# Nanobody substitutions at a shikimate kinase interface

Target, shikimate kinase: MLRYRGVSIWTVRVKAKKNVVLVGPMGTGKTTIGKLLAKELQFEFVDSDREIEARCGADIPWIFDVEGEVGFRGREKSVIADLSQRDAVVIATGGGAVVDPDNQIALKENGFIVYLHTSVEQQYQRTRKDRKRPLLRSEDPLSVLKKLMSVREPIYRSIADLIISTDSKRPKGVVRDIVKTLRASREETVER

Starting nanobody (VHH): EVQLVESGGGLVQPGGSLTLSCAASGSSISTYRMAWYRQAPGKKRELVAGINSGGKPNYMDSVKGRFTISRDNAKNSVYLQMNSLRAEDTAVYYCAAEYYNDGDPYLAFEYWGQGTLVTVSS

Structure prediction before any mutation:
């Protein structure tokens, strides 16, 4: 066993991220992938939107109606700050959570950020099939999605440590790729 | 597209009761959060009660204990039972269908009815 457990070897390791954060738009399977990933890593899974609702005792539309977007975004920021301070958590975020720079900082501080990417076309098709989350009923829902993603896509890419396309992958395949990347990164950190 | 038509408004004495109905057509409301709003003369439109797609209701404090919101997805309808009515409940009442994709207001959809007048006269 060539473990130099002396103080000097231990002190030169690169800081490891303690959490995994899933970012991206609706229809990318953040919840499904997040739950499977947490099980594989033996981490806790938390969905920030559900945490907001649990703390308020009300659903998100009620929060918007009573407190407006400013109130919701304030609650979202508080939840993200709290979740980011935990260890060994897979955090699924709402699609707009990363827009606030303070949320970006909080998530990056202690989290390995995975952007679950899909094309706008595939995002539209997956969301259409979700009976609980119908798409926008505008005359051109693809145009609306493209406009929204033009604002958010640069942000997702700028903060992500890993970008994984989900267009032709099953959730377990996505999880396997994430785990492989995390383990390769940790092995490099420990060996140095 | 969802179209909403309110009915059941009218003139009622203080302490009386009314049931408002909101009939939806064009598309199912089963995946929508449904809400009642009201607007008194010279005042801003305000939230009264909401009921999510799973049937969980929420109420503003001013009506809690007096009003009951319910939904019947099979009839594509939402109801507001109003009891112990007061003069300050006088308003035009609006039904709304709302959906917030992924908790994101930029992906929210909302449809509004034309309103039904409730007058509580002493």
């Amino acid at each position: 066993m060539l473990r130099y457990r002396g103080v000097s070897i231990w002190t030169v390791r690169v800081k490891a991220k303690k959490n995994v954060v899933l970012v991206g738009p609706m229809g990318t399977g953040k919840t499904t992938i997040g739950k499977l990933l947490a099980k594989e890593l033996q981490f806790e899974f938390v969905d920030s939107d559900r945490e907001i609702e649990a703390r308020c005792g009300a659903d998100i539309p009620w929060i918007f109606d009573v407190e407006g977007e400013v109130g919701f975004r304030g609650r979202e920021k508080s939840v993200i700050a709290d979740l980011s301070q935990r260890d060994a958590v897979v955090i699924a975020t709402g699609g707009g959570a990363v827009v606030d720079p303070d949320n970006q900082i909080a998530l990056k501080e202690n989290g390995f950020i995975v952007y679950l990417h899909t094309s706008v076309e595939q995002q539209y098709q997956r969301t259409r099939k979700d009976r609980k989350r119908p798409l926008l009923r505008s005359e051109d829902p693809l145009s609306v999605l493209k406009k929204l993603m033009s604002v958010r896509e640069p942000i997702y890419r700028s903060i992500a440590d890993l970008i994984i396309s989900t267009d032709s992958k099953r959730p377990k395949g996505v999880v396997r790729d994430i785990v492989k990347t995390l383990r390769a990164s940790r092995e490099e950190t420990v060996e140095r | 597209e969802v179209q909403l038509v309110e009915s059941g408004g009218g003139l009622v004495q203080p302490g009386g009761s009314l049931t408002l109905s909101c009939a939806a057509s064009g598309s199912s409301i089963s995946t929508y959060r449904m809400a009642w709003y009201r607007q008194a003369p010279g005042k801003k439109r305000e939230l009264v009660a909401g009921i999510n797609s799973g049937g969980k209701p929420n109420y503003m404090d001013s009506v809690k204990g007096r009003f009951t919101i319910s939904r019947d997805n099979a009839k594509n309808s939402v109801y507001l039972q109003m009891n112990s009515l007061r003069a300050e409940d006088t308003a035009v009442y609006y039904c709304a269908a709302e959906y917030y994709n992924d908790g994101d207001p930029y992906l929210a959809f909302e449809y509004w009815g034309q309103g039904t007048l409730v007058t509580v006269s002493s």

The target site includes a stretch from Gly57 to Glu69 that mixes acidic and aromatic side chains, loops around Met26 and Gly95, a loop from Lys132 to Arg137, and helical residues Leu145, Leu148 and Arg152. Numbering is sequential along each chain and follows no antibody scheme.

All structures and binding effects here are computed predictions, and none is an experimental result. Each mutant is built on the running best, initially the starting nanobody, and compared with it.

## The binder's CDR loops

Y99H + D104E + L107M changes three CDR3 residues whose contacts are unknown, because the starting nanobody cannot be placed reliably on the target. Predicted affinity stands below that of the running best. The mutant's placement is also uncertain, so contacts cannot explain the drop.

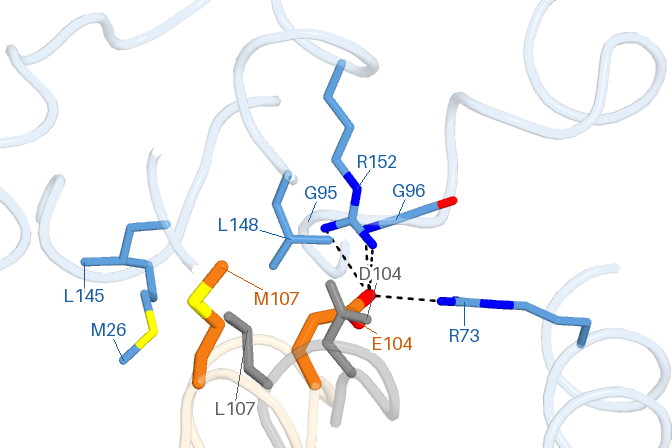
L107M and D104E with target Met26, Leu148 and Arg152, showing old side chains in gray, new ones in orange and target residues in blue. The close-ups each come from a single predicted structure, whose polar contacts are dashed; the discussion ignores those that don't recur across predictions.

R33W + F109V replaces a CDR1 charge with an aromatic ring and shrinks a CDR3 side chain, neither with known partners. Predicted affinity goes down. No dependable pose emerges, and the two effects cannot be separated.

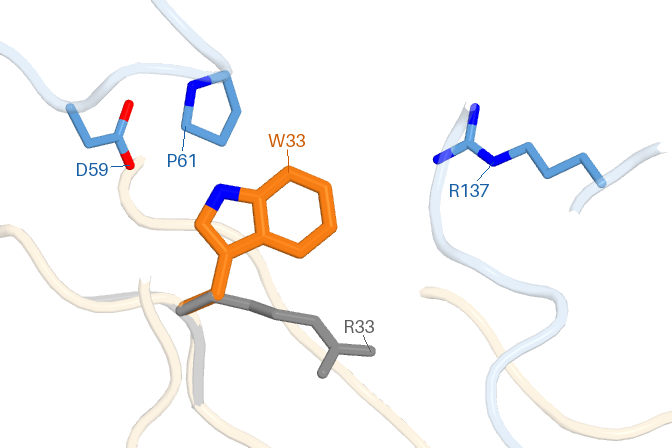
R33W near target Asp59, Pro61 and Arg137, with the old binder laid onto the new pose.

N58R + G103Y enlarges one residue each in CDR2 and CDR3, again without established contacts. Modelled binding deteriorates. Replacing glycine can restrict a loop, but the complex is too uncertain to show whether that matters here.

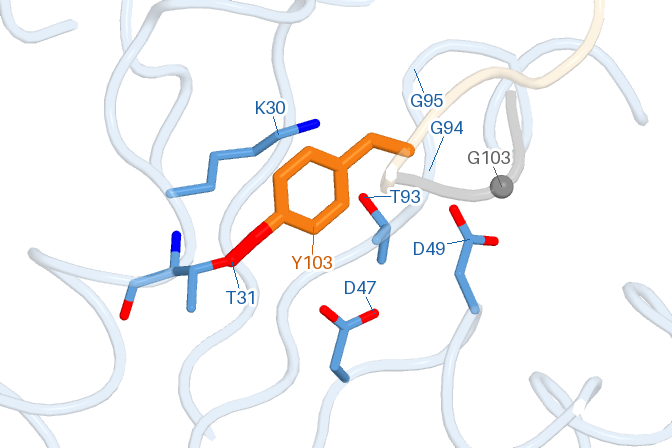
G103Y near target Lys30, Asp49 and Gly94, with the old binder superposed on the new pose.

Y59M + G103Q removes a CDR2 ring and puts an amide on the same CDR3 glycine; the original partners are undefined. In the prediction, the pair seems to hurt binding. The binding mode stays unresolved, although both mutants that replace Gly103 fare worse.

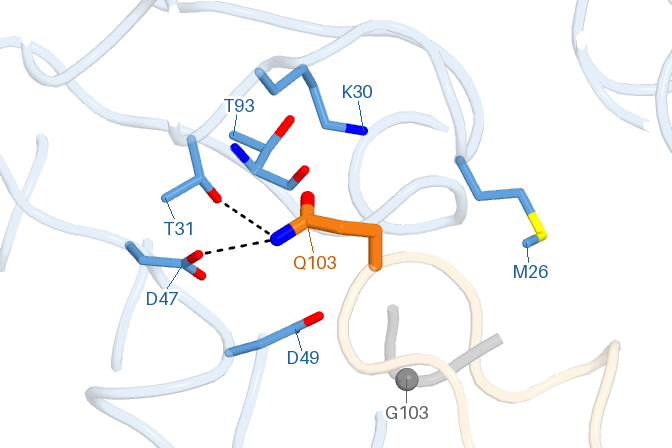
G103Q near target Met26, Lys30 and Asp49, with the old binder overlaid on the new pose.

Y106D + F109R exchanges two CDR3 aromatics of unknown role for charged residues. Predicted engagement of the target persists about unchanged. There is still no trustworthy pose, and the starting nanobody remains the running best.

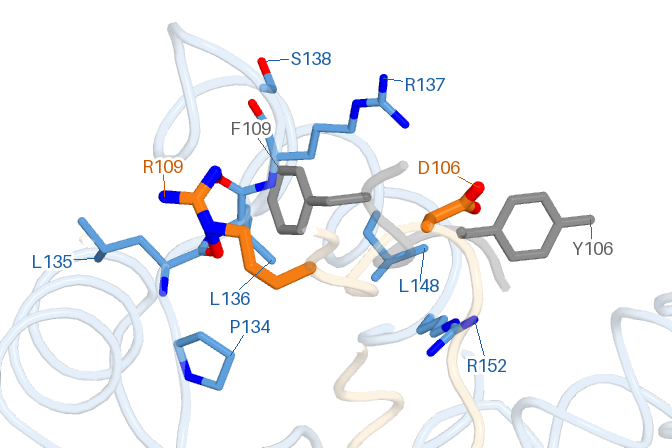
F109R and Y106D with target Pro134, Arg137, Leu148 and Arg152.

E98K + N101Y reverses one CDR3 charge and replaces a small amide with a phenol, at positions with no assignable contacts so far. Against the target, this mutant is predicted to perform far better than the running best, and both substitutions are carried forward.

The complex now has a defined pose. Binder Lys98 forms a salt bridge with target Asp65, which a glutamate would probably repel. Binder Tyr101 lies against target Met26, Thr127, Arg133 and Leu136 and hydrogen-bonds to the Pro134 backbone. The pair plausibly anchors CDR3 to two separate parts of the site, though neither can be credited alone.

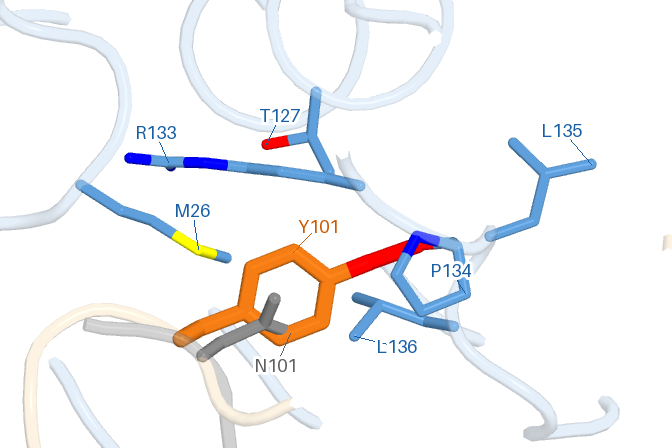
N101Y with target Met26, Thr127, Arg133, Pro134 and Leu136.

## The acidic stretch and the target loops

R33W + Y106A + E110R removes binder Arg33, which bridges to target Asp59 and Asp65 and touches Pro61. Binder Tyr106 has no steady partner, and Glu110 only grazes target Arg137. Computed affinity stands about level with that of the running best, which is retained. Trp33 rests on target Pro61 and Trp62, Arg110 pairs with Asp65, and Ala106 brushes Val144 and Leu148. These contacts, with a new hydrogen bond from binder Asn52 to target Asp59, may offset the lost bridges.

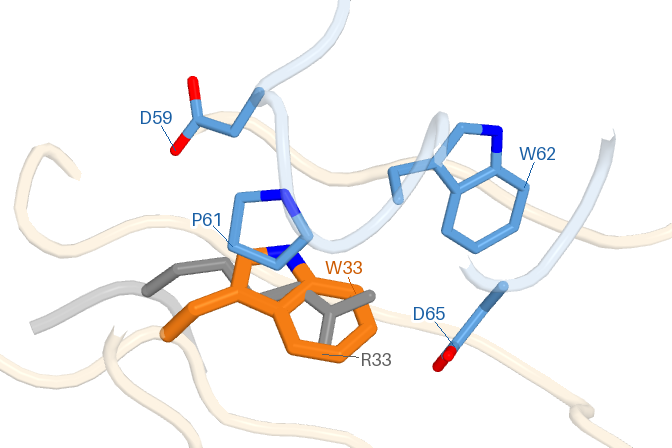
R33W with target Asp59, Pro61, Trp62 and Asp65.

N58R + K98R + E110K alters binder Asn58, which hydrogen-bonds to the target Gly57 backbone and touches Ala58 and Trp62, along with the bridging Lys98 and peripheral Glu110. Predicted affinity falls. Arg58 and Arg98 reproduce the old contacts, Lys110 just reaches target Asp65, and binder Arg33 loses its bridge to that residue. Crowding positive charges around one carboxylate may be unhelpful.

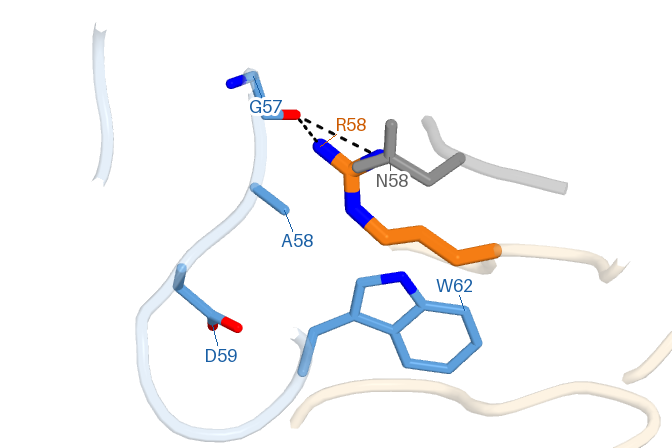
N58R with target Gly57, Ala58, Asp59 and Trp62.

D102E + D104T + Y111F changes two CDR3 acids and a tyrosine without a stable partner. Binder Asp102 hydrogen-bonds to the backbone of target Met26 and Gly95, close to the like-charged Asp49, while Asp104 pairs with target Arg152. Modelled binding weakens. Glu102 keeps only its contact with Met26, and the Arg152 bridge disappears. Phe111 reaches target Pro134, but binder Tyr99 and Tyr101 lose interactions with that loop, suggesting an unfavorable CDR3 shift.

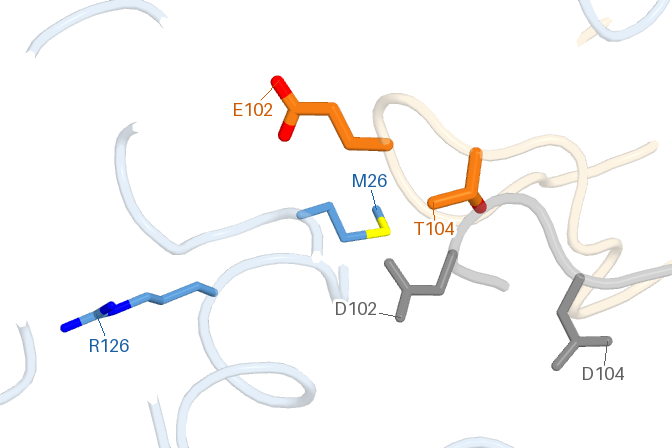
D102E and D104T with target Met26 and Arg126, the old binder laid onto the new pose.

T31N + N58R replaces binder Thr31, which skims target Lys132, and Asn58, the partner of target Gly57, Ala58 and Trp62. The pair seems to hurt predicted binding. Asn31 meets Lys132 and gains a hydrogen bond to the target Arg131 backbone, while Arg58 keeps the existing contacts. These contacts do not explain the loss, though every mutant containing N58R ranks lower.

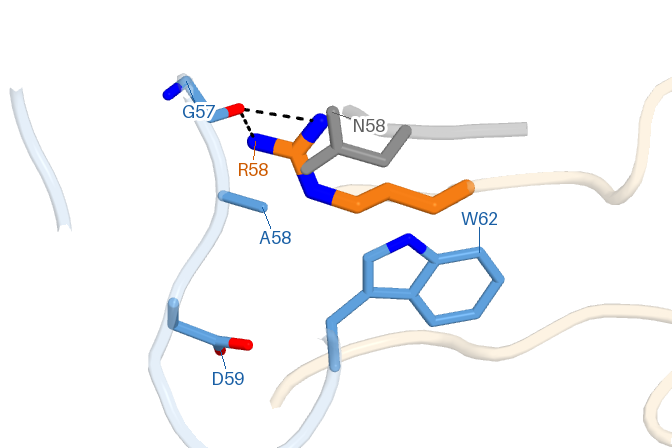
N58R beside target Gly57, Ala58, Asp59 and Trp62.

N52R + F109Q + Y111M changes binder Asn52, which touches target Asp59, Phe109, which lies on target Pro134 and Arg137, and the unengaged Tyr111. Predicted engagement intensifies, and all three substitutions join the running best.

Arg52 contacts target Ala58 and Asp59 and hydrogen-bonds to the Gly57 backbone. Gln109 keeps the old packing and adds a bond to the backbone of target Arg137, a residue that Met111 now touches too. Elsewhere, binder Thr31 bonds to the target Lys132 backbone and binder Tyr106 meets Leu148. The benefit may be spread over these additions.

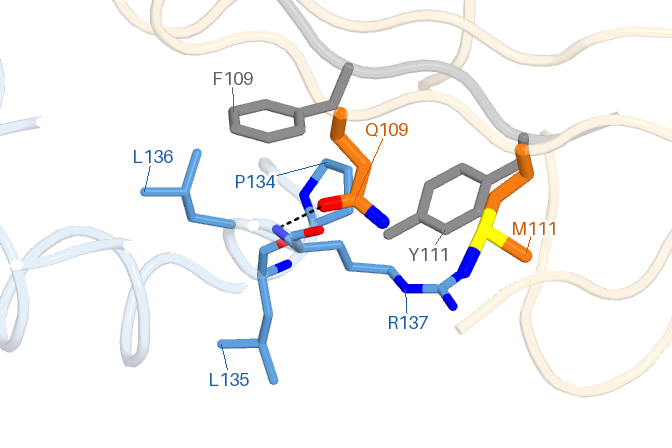
F109Q and Y111M with target Pro134, Leu135, Leu136 and Arg137.

R33W + N58Y places aromatics where binder Arg33 bridges to target Asp59 and Asp65 and Asn58 bonds to the target Gly57 backbone. This mutant is predicted to perform far worse than the running best. Trp33 contacts target Pro61 and Trp62, and Tyr58 contacts Ala58 and Trp62. Binder Arg52 gains a bridge to Asp59, but neither it nor Tyr58 bonds to Gly57. Losing both backbone bonds together with the Arg33 bridges may outweigh the new packing.

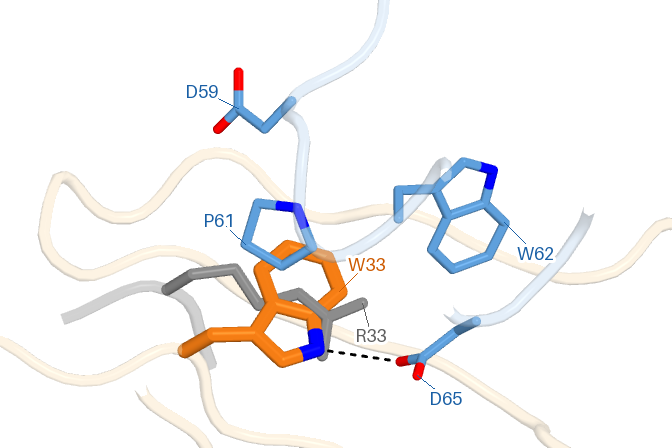
R33W beside target Asp59, Pro61, Trp62 and Asp65.

## The CDR3 footprint and its flanks

R52F + Y99R + Y106F alters three hydrogen-bonding binder residues. Arg52 bonds to target Gly57, Tyr99 bonds to Arg133 and leans on Pro134, and Tyr106 bonds to Glu69 and touches Leu148. Expected affinity stands far below that of the running best. Both phenylalanines retain some packing but cannot make those bonds, and Arg99 finds no lasting partner. The target's basic loop may repel it, and binder Thr31 and Tyr32 also lose interactions there.

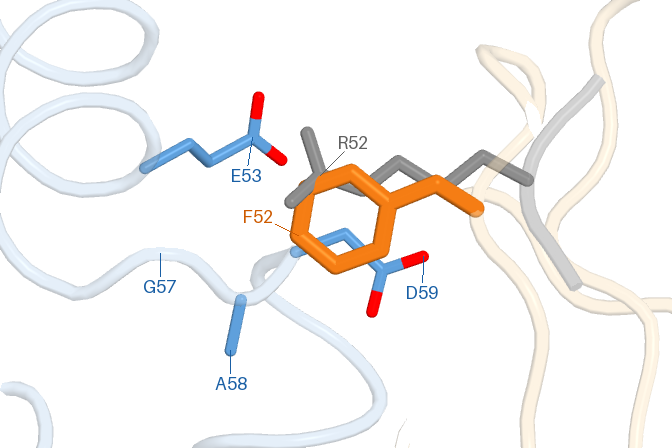
R52F with target Glu53, Gly57, Ala58 and Asp59.

Y59N + Y101N + P105R replaces binder Tyr59, which grazes target Trp62, Pro105, which rests on target Phe64, and Tyr101. That tyrosine sits among target Met26, Thr127 and Arg133 to Leu136, bonding to the loop backbone. Predicted affinity goes down sharply. Asn59 and Arg105 keep their predecessors' partners, whereas Asn101 reaches only Met26. Loss of the Tyr101 ring and hydroxyl is the likeliest cause, although removing proline may also loosen CDR3.

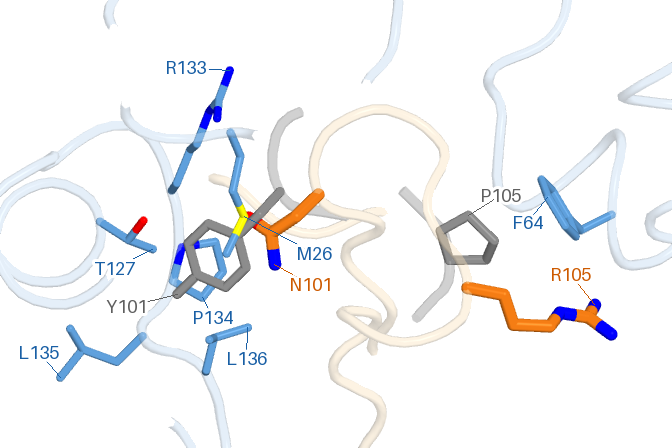
Y101N and P105R with target Met26, Phe64, Thr127 and Arg133 to Leu136.

D104T + P105H + E110R replaces the binder residues that bridge to target Arg152, rest on Phe64 and brush Arg137, respectively. Computed binding deteriorates greatly. The nanobody can no longer be placed reliably, so the cause is uncertain. Removing two acids and a proline could disturb both the charge and the shape of CDR3.

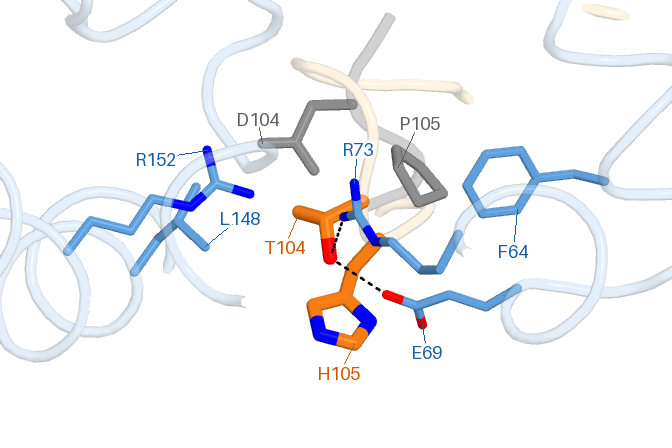
D104T and P105H with target Phe64, Glu69, Arg73 and Arg152.

R52K + Y101V changes binder Arg52, which contacts target Gly57 to Asp59, and Tyr101, lodged between target Met26 and the Pro134 loop. In the model, the pair seems to hurt binding badly. Lys52 touches only Asp59 and Val101 only Met26. Binder Tyr100 also leaves target Phe64, and binder Asp102 loses a bridge to Lys30. As with asparagine, a short side chain at 101 appears unable to span the gap, though R52K may share the cost.

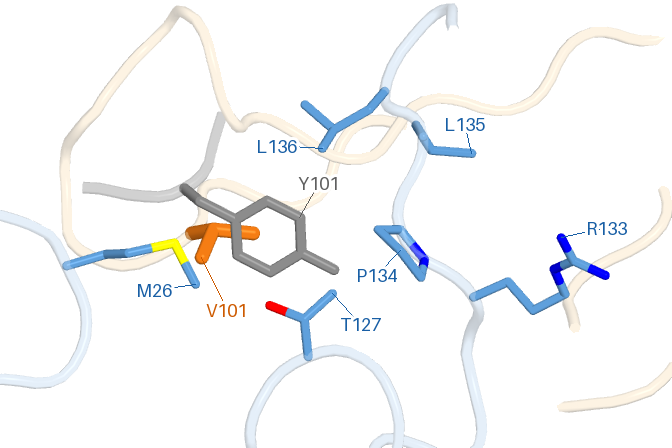
Y101V with target Met26, Thr127 and Arg133 to Leu136.

R52Y + L107W replaces the same CDR2 arginine and binder Leu107, which nestles against target Met26, Leu145 and Leu148. Predicted engagement wanes steeply, and no credible pose remains. Tryptophan may be too large for this hydrophobic patch, but every mutant that gives up Arg52 also ranks far lower.

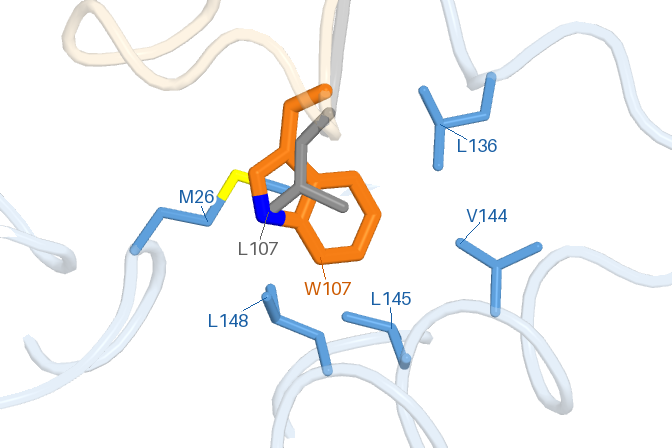
L107W with target Met26, Leu136, Val144, Leu145 and Leu148.

R33W + Q109R replaces binder Arg33, the partner of target Asp59, Pro61 and Asp65, and Gln109, which touches target Pro134 and bonds to the Arg137 backbone. This mutant is predicted to perform better than the running best, and both substitutions are kept.

Trp33 hydrogen-bonds to target Asp59 and covers Pro61 and Trp62. Arg109 retains the packing of Gln109 and bonds to the target Leu135 backbone. Binder Arg52 leaves target Gly57 and Ala58 to bridge Glu53 and Asp59, which may compensate for the charge removed at 33. Other mutants containing R33W rank level or lower, so its value probably depends on the surrounding residues.

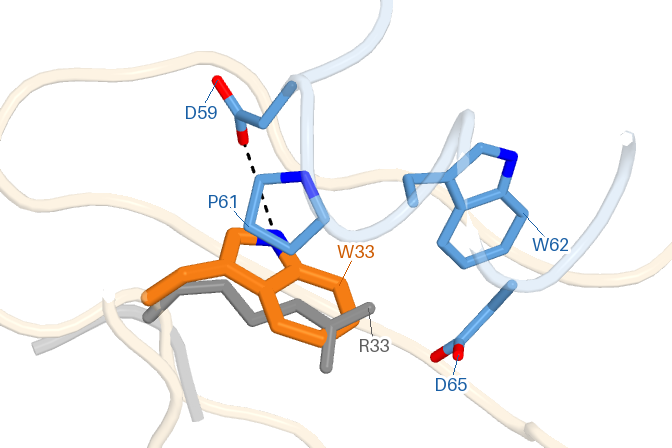
R33W among target Asp59, Pro61, Trp62 and Asp65.

## The whole interface

The best design carries R33W + N52R + E98K + N101Y + F109R + Y111M. It has a confidently modelled interface and is predicted to bind far better than the start.

Its sequence: EVQLVESGGGLVQPGGSLTLSCAASGSSISTYWMAWYRQAPGKKRELVAGIRSGGKPNYMDSVKGRFTISRDNAKNSVYLQMNSLRAEDTAVYYCAAKYYYDGDPYLAREMWGQGTLVTVSS

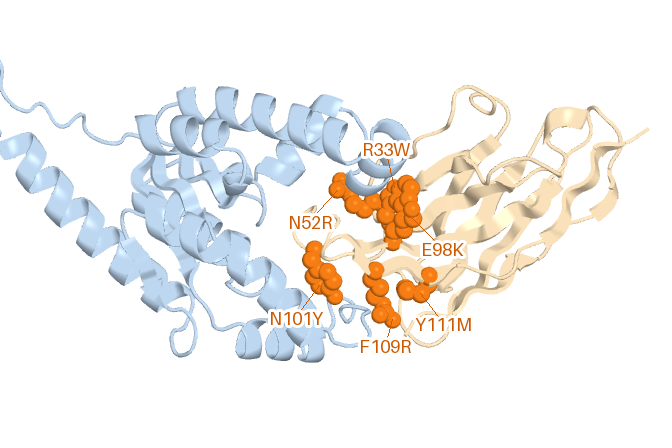
The final complex, with the target in pale blue, the binder in pale orange and side chains that differ from the start as orange spheres.

The predictions favor a binder whose CDR3 carries most of the interface. Position 101 suits tyrosine, whose ring and hydroxyl link target Met26 to the backbone of the Pro134 loop, with binder Tyr99 and Arg109 alongside. Charges are matched locally: binder Lys98 to target Asp65, Asp102 to Lys30, and Asp104 to Arg152. Binder Tyr100 and Pro105 cover target Phe64, and a medium-sized hydrophobic residue, Leu107, meets the patch around target Leu148.

Against the acidic stretch, the models favor arginine at binder position 52 and asparagine at 58, with tryptophan at 33 when both are present. They disfavor mutants that shorten Tyr101, replace Arg52 or Asp104, enlarge Asn58 or Leu107, or put arginine at 99 beside the basic loop. Every mutant combines substitutions, so each of these single-position preferences is an inference.